# Shaping a minibinder against an HK97 gp10 family phage protein

A phenylalanine sits on one of the target's helices, its flat, oily ring distinctive in a neighbourhood of small side chains and charged arginines. The target is an HK97 gp10 family phage protein from unclassified Betaproteobacteria, or possibly one domain of it, and the binder is a 70-residue miniprotein.

Target sequence: MINFEEKRAAAAAHIRRTVDEVLKVAQSARASAMVAGGSKPHVSISKQVSDLNDAYFRAMLSGIEFATRGHFDHGRESYGFTEWILRGRLVDVTVRAKQGDPG

Starting binder: SPSIEDEVLLYAAWGRLAAIRTLRKEGGPRPELRQFADPAIPILERLVRRGNPEAREILEEIRRELAAAR

Folding the sequences together gives this model.
């Protein structure tokens, strides 16, 4: 027997676990991350890279796509960074790759 | 049969394996692969103890990638 309260609790737990995994993947990749509240969470991730083909960076994107069952768009360039957006069913993720020397 | 929560954990673990494979293909050394692997291992071990064959497959593949790394 399934009721609406059990379905709602399962959905909330699913969202929380997805957010937690996205944060942990960002940690594994040594990226900074923050979460905005709301019924659909948004995770903002930032990492400084010298090359967008950096294996750590690409590994992070791959991990997030699997964890969310989503796909990042192909990026949008801006002044000093490139931004990818994944609009998932449960969670949105924005990744910003900051390009340039840290010094 | 796996619960919805177990399926979410399995998707996360497949993501870890995908990240590890990407990193090793580019020459990433074992300590860097462990950054992606270590958080998944205890979760996978728990799922294996609960009889999940897919978790065992992922865990074996992660261990193989770690063993092959520099």
């Amino acid at each position: 027997m399934i009721n609406f309260e059990e379905k709602r609790a399962a959905a909330a737990a699913h969202i929380r676990r997805t957010v937690d995994e996205v944060l942990k993947v960002a940690q594994s990749a040594r990226a900074s991350a923050m979460v905005a509240g709301g019924s659909k969470p948004h995770v903002s991730i930032s990492k400084q890279v010298s090359d967008l083909n950096d294996a750590y960076f690409r590994a992070m994107l791959s991990g997030i796509e699997f964890a969310t069952r989503g796909h990042f768009d192909h990026g949008r360039e801006s002044y000093g960074f490139t931004e990818w957006i994944l609009r998932g069913r449960l969670v949105d993720v924005t990744v910003r790759a900051k390009q340039g020397d840290p010094g | 049969s796996p619960s919805i929560e177990d399926e979410v954990l399995l998707y996360a673990a497949w993501g870890r394996l995908a990240a590890i494979r990407t990193l090793r293909k580019e020459g990433g050394p074992r300590p860097e692969l462990r950054q992606f692997a270590d958080p998944a291992i205890p979760i996978l071990e728990r799922l294996v103890r609960r009889g999940n064959p897919e978790a065992r497959e992922i865990l074996e593949e992660i261990r193989r990638e770690l063993a092959a790394a520099r």

Every structure and outcome here comes from computer prediction, with nothing measured at the bench. Each trial applies one or more swaps to the best design so far and is compared with it. We begin with a binder that the prediction cannot place reliably on the target.

## Trial 1: Y11L, L23M, P39T

With Y11L and L23M in the binder's first helix and P39T in its second, the design ranks lower. An aromatic ring and a rigid proline go, and a leucine becomes a more flexible methionine. Neither version docks convincingly, so there are no contacts to explain the drop.

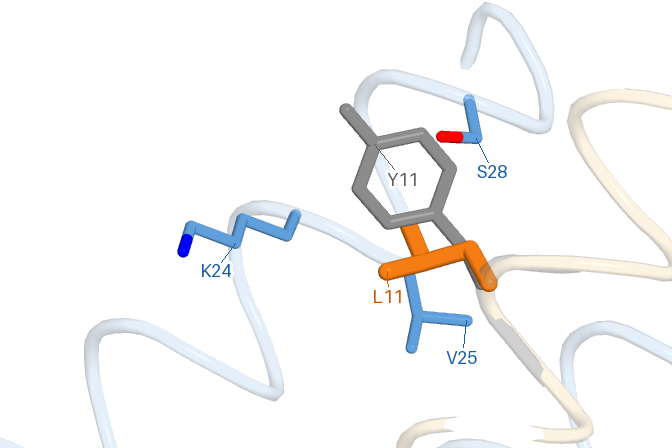
Y11L in an overlay with target K24, V25 and S28, showing the old side chain in gray, the new one in orange and target residues in blue. Only one of the repeated predictions is pictured each time, with dashes for its possible hydrogen bonds; some don't hold up in repeat predictions, and the text doesn't count them.

## Trial 2: A19W

A19W lowers predicted affinity. It puts the largest side chain in place of a methyl group on the first helix. Crowding is plausible, though the binder's position remains too uncertain to tell.

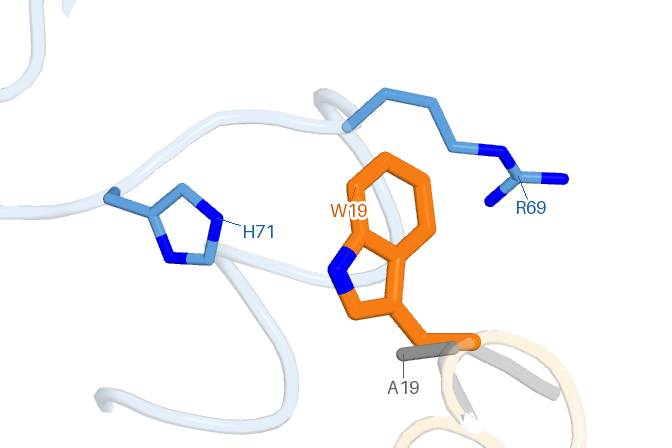
A19W in an overlay, with target R69 and H71.

## Trial 3: V8Y, Y11D, R16F

Combining V8Y, Y11D and R16F gives a lower rank. The first helix gains aromatic rings at 8 and 16, trades one for an acid at 11, and loses a positive charge. No dependable binding mode emerges, and no single swap can be blamed.

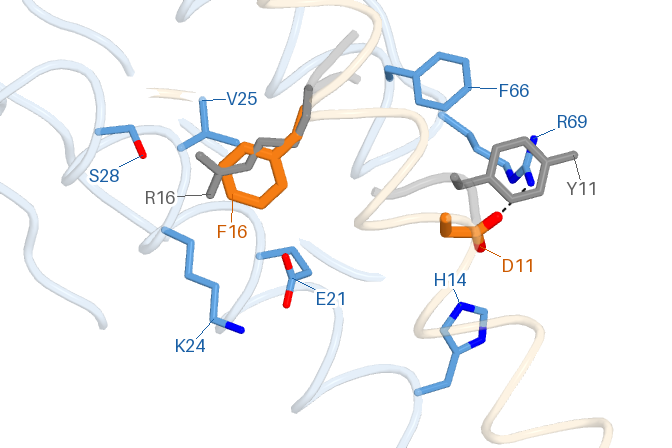
R16F and Y11D, with target H14, E21, K24, V25, S28, F66 and R69.

## Trial 4: A19M

A19M leaves predicted affinity about the same. Methionine can bend where tryptophan's rings cannot, which may be why it is better tolerated here. The binder still has no settled place on the target.

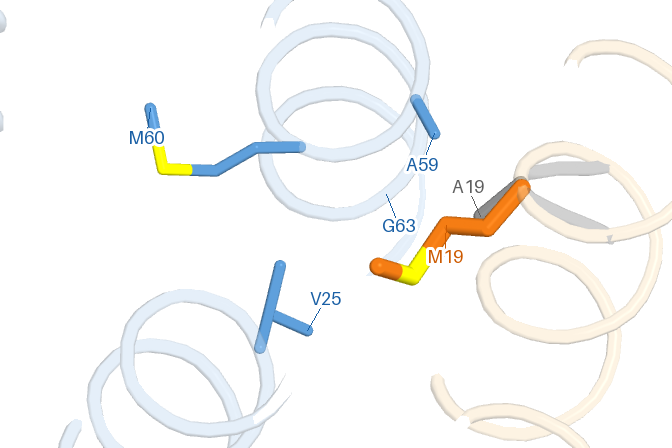
A19M, with target V25, A59, M60 and G63.

## Trial 5: E7D

After E7D, the rank is essentially unchanged. This first-helix acid keeps its charge and shortens by one carbon. Where the glutamate had no reliable placement, the aspartate just grazes the target's R69, apparently too lightly to matter.

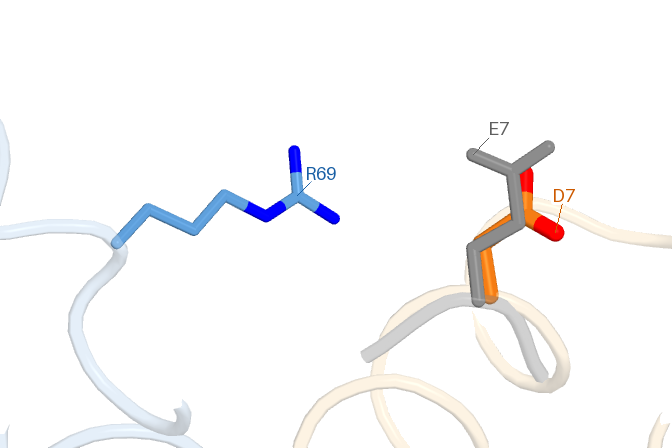
E7D, with target R69.

## Trial 6: F36Q

F36Q ranks lower. A hydrophobic ring on the binder's second helix becomes a polar amide. Useful nonpolar surface may be lost, but neither model is firm enough to show it.

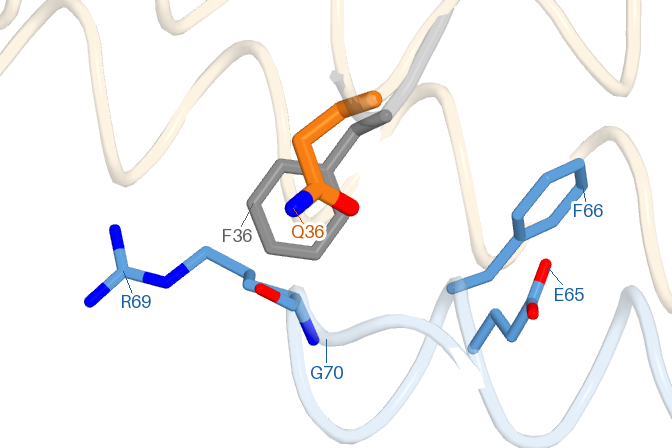
F36Q in an overlay, with target E65, F66, R69 and G70.

## Trial 7: A12M

A12M makes little difference to predicted affinity. The longer nonpolar side chain on the first helix leaves the docking as uncertain as before.

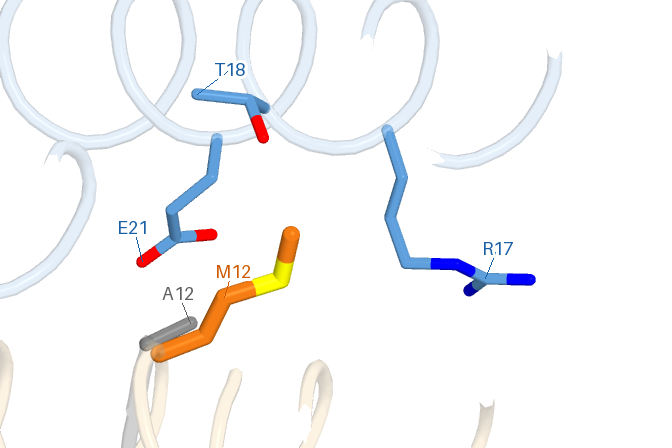
A12M, with target R17, T18 and E21.

## Trial 8: E5A, V8L, E32Q

Together, E5A, V8L and E32Q rank about level with the starting design. They remove a negative charge from each of the first two helices and enlarge a hydrophobic residue. With the complex still unresolved, this says little about any one position.

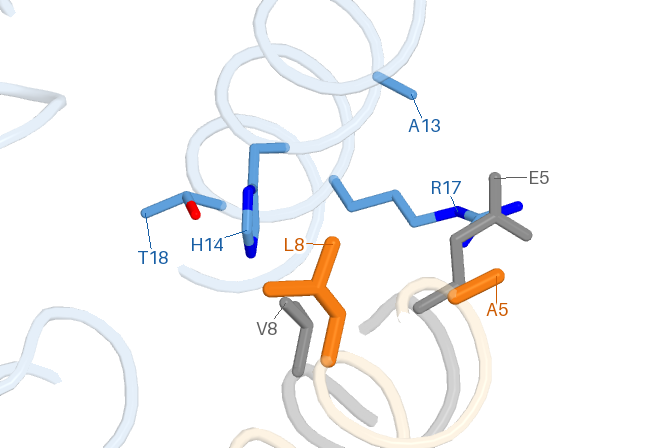
V8L and E5A, with target A13, H14, R17 and T18.

## Trial 9: A19F

With A19F, predicted affinity is lower. Again there are no trustworthy contacts to read. Both aromatics tried at binder position 19 do worse while methionine is neutral, suggesting that rigid bulk is the difficulty.

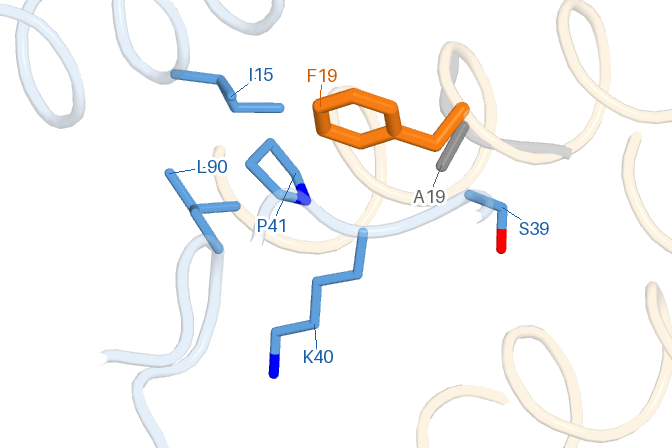
A19F in an overlay, with target I15, S39, K40, P41 and L90.

## Trial 10: F36V

F36V also ranks lower, and the placement stays ambiguous. Valine is hydrophobic but smaller than phenylalanine and less comfortable in a helix. Alongside F36Q, this hints that the ring itself is useful. The starting binder is still the best design so far.

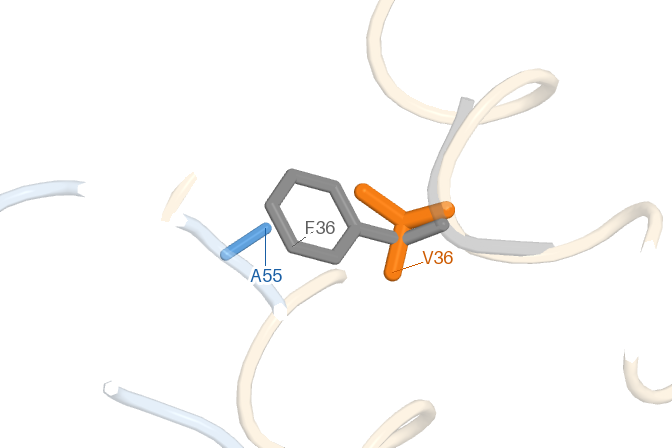
F36V in an overlay, with target A55.

## Trial 11: L9H, Y11D, A18S

L9H, Y11D and A18S bring much higher predicted affinity, and all three are carried forward.

The binder now takes up a defined position, with its first helix against the target. Its D11 lies against the target's R69, a loop residue, and forms a salt bridge that tyrosine could not. Its S18 uses the new hydroxyl to hydrogen bond with target S62, while resting against target F66. Binder H9 makes no consistent contact.

These polar pairings could fix the helix's alignment, but the swaps arrive together and none can take the credit alone. Y11D was also part of trial 3, so it does not guarantee a gain.

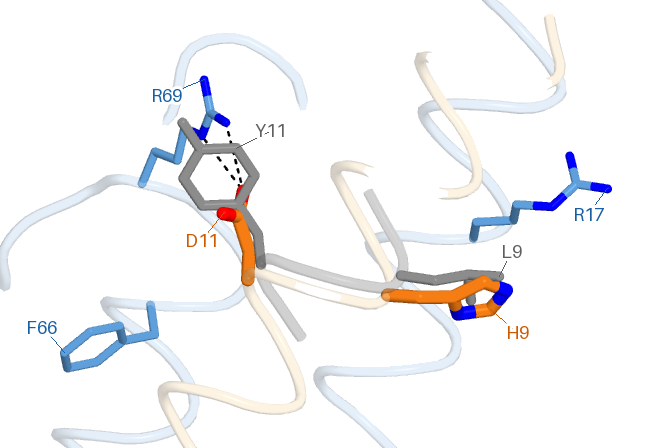
Y11D and L9H, with target R17, F66 and R69.

## Trial 12: E5S, H9E, R16Y

The combination of E5S, H9E and R16Y ranks lower.

At binder position 5, a salt bridge to target R17 gives way to a hydrogen bond and packing. The new E9 forms its own salt bridge with R17, but comes close to the target's negatively charged E21. Binder R16 had a salt bridge with E21, hydrogen bonds to the target's K24 backbone and S28, and contact with V25. Tyrosine keeps only the V25 contact. Losing that polar network is a likely cost, though repulsion at E9 may contribute.

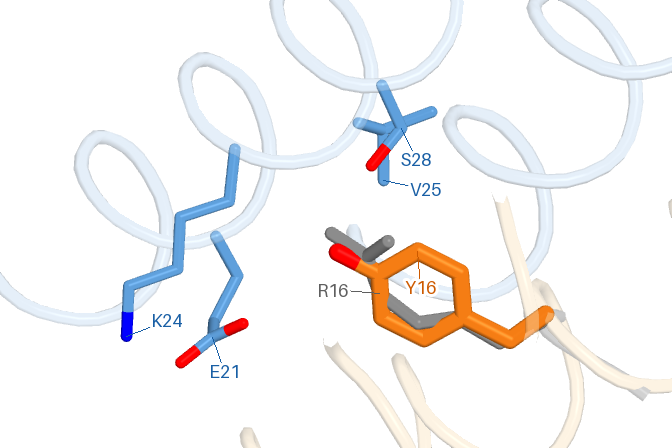
R16Y, with target E21, K24, V25 and S28.

## Trial 13: G15L

G15L sends predicted affinity sharply lower. The binder's G15 only brushes target G63 and F66, and with leucine the defined binding mode disappears. Glycine facing glycine lets helices approach closely, so a leucine probably props them apart. A residue with little contact can matter for the room it leaves.

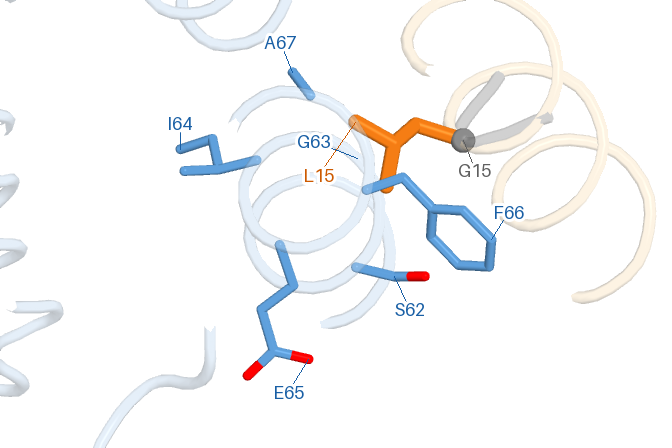
G15L in an overlay, with target S62, G63, I64, E65, F66 and A67.

## Trial 14: W14R

W14R ranks much higher and joins the best design so far.

The binder's tryptophan lay against target F66, and the arginine does too. Its long carbon chain and flat, charged tip are both reasonable partners for an aromatic ring. Yet it also brings a positive charge near target R69, which would normally be unfavorable. The contacts alone do not account for so large a gain.

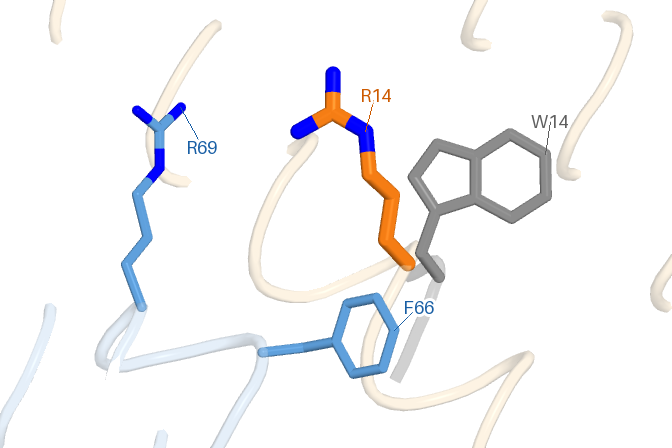
W14R, with target F66 and R69.

## Trial 15: A19S

Predicted affinity is far lower with A19S. Binder A19 sits against target A59, and with serine the binder can no longer be placed reliably. The added hydroxyl may be costly to bury at this nonpolar contact, and serine also favors helices less. Given the earlier aromatic swaps, the position seems to dislike both polarity and rigid bulk.

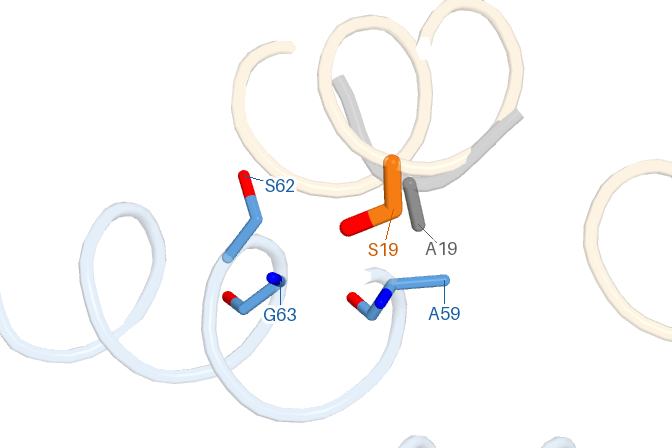
A19S in an overlay, with target A59, S62 and G63.

## Trial 16: V8D, R16Y, L33V

V8D, R16Y and L33V together rank far lower.

Binder V8 had nestled against target H14 and R17, while R16 engaged target E21, V25 and S28. L33, on the second helix, had no lasting target contact. The variant loses its clear docking. Putting a charge at a packing position and removing the arginine's polar bonds could each hurt, but their effects cannot be separated.

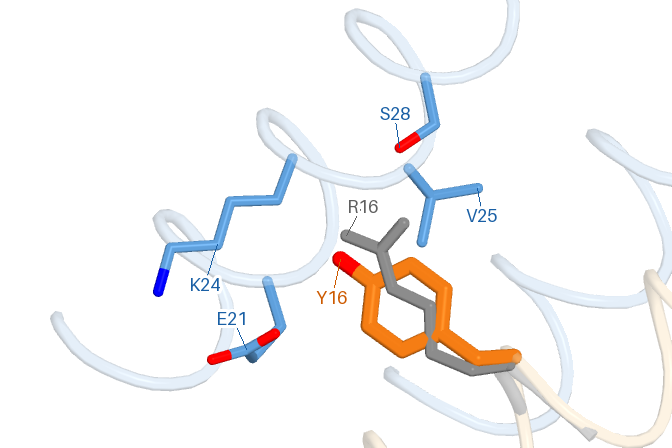
R16Y, with target E21, K24, V25 and S28.

## Trial 17: S18P, T22S, F36A

With S18P, T22S and F36A, predicted affinity is much lower.

Beforehand, binder S18 touched target S62 and F66, T22 lay against target R58 and A59, and F36 spanned target S28, A29, Y56 and A59. Afterwards, no credible interface remains. Proline removes the hydroxyl and tends to disrupt a helix, while the other swaps shrink packing side chains. Any could be responsible, though the result agrees with the earlier losses at position 36.

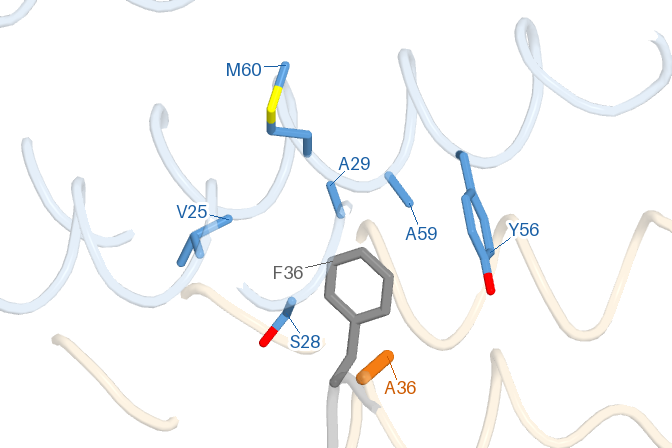
F36A in an overlay, with target V25, S28, A29, Y56, A59 and M60.

## Trial 18: R16K

R16K ranks far lower, despite keeping the positive charge. The binder's arginine pairs with target E21, leans on V25 and hydrogen bonds to S28, whereas the lysine variant has no well-defined docking. Arginine's broad guanidinium group can reach several partners at once, and lysine's single amine probably cannot do the same job. That would also fit the losses in trials that put aromatics here.

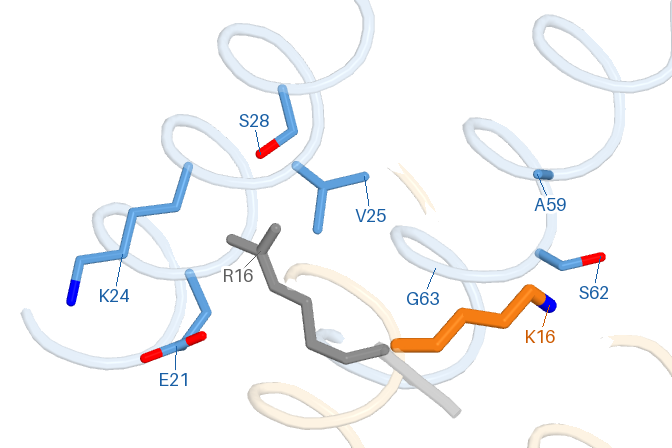
R16K, with target E21, K24, V25, S28, A59, S62 and G63.

## Trial 19: T22I

T22I gives much higher predicted affinity and is kept.

Isoleucine sits against target R58 and A59, just as threonine did. It retains the branched shape but replaces the hydroxyl with an ethyl group, which probably better suits the alanine and the arginine's carbon chain. Nearby, binder E26 stops packing against R58, though the two share a salt bridge in the resulting model.

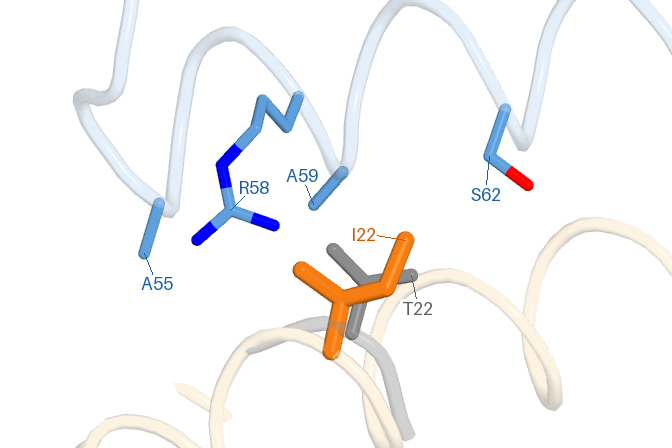
T22I, with target A55, R58, A59 and S62.

## The resulting design

The best design overall carries L9H, Y11D, W14R, A18S and T22I. It ranks far higher than the start and has a confidently predicted interface.

Final binder: SPSIEDEVHLDAARGRLSAIRILRKEGGPRPELRQFADPAIPILERLVRRGNPEAREILEEIRRELAAAR

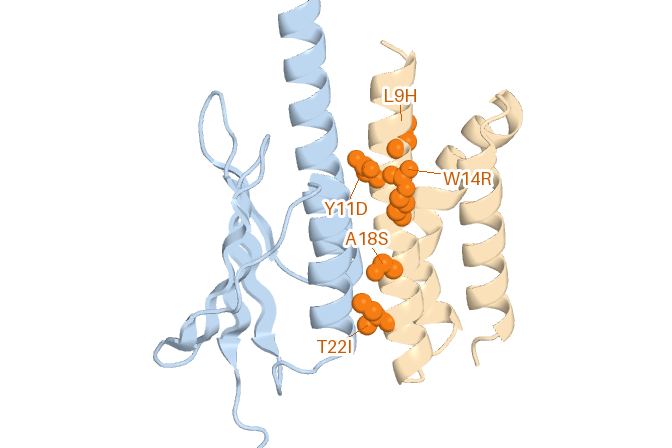
The whole final complex, with the target in pale blue, the binder in pale orange and side chains that differ from the start as orange spheres.

## What this target wants from a binder

The predictions favor a helix lying close along the target, with small residues at the tightest spots. That means glycine at binder position 15, opposite target G63, and alanine at 19, against target A59.

Polar side chains flank this close fit. The clearest preference is for arginine at binder position 16, reaching target E21 and S28. The best model also pairs binder D11 with target R69 and binder S18 with target S62, although neither swap was tested alone. Beside target F66, arginine is favored over tryptophan at position 14.

The favored packing comes from isoleucine at 22, against target R58 and A59, and phenylalanine at 36, over target S28, A29 and A59. Binder I4 and V8 cover target H14, and binder L23 meets target A55, Y56 and A59. Binder acids E5, E26 and E32 pair with the target's R17, R58 and R30 respectively, though their individual value is untested.

The predictions argue against bulk at 15, a hydroxyl or aromatic ring at 19, and giving up the ring at 36. They also disfavor replacing the arginine at 16, even with a lysine of the same charge.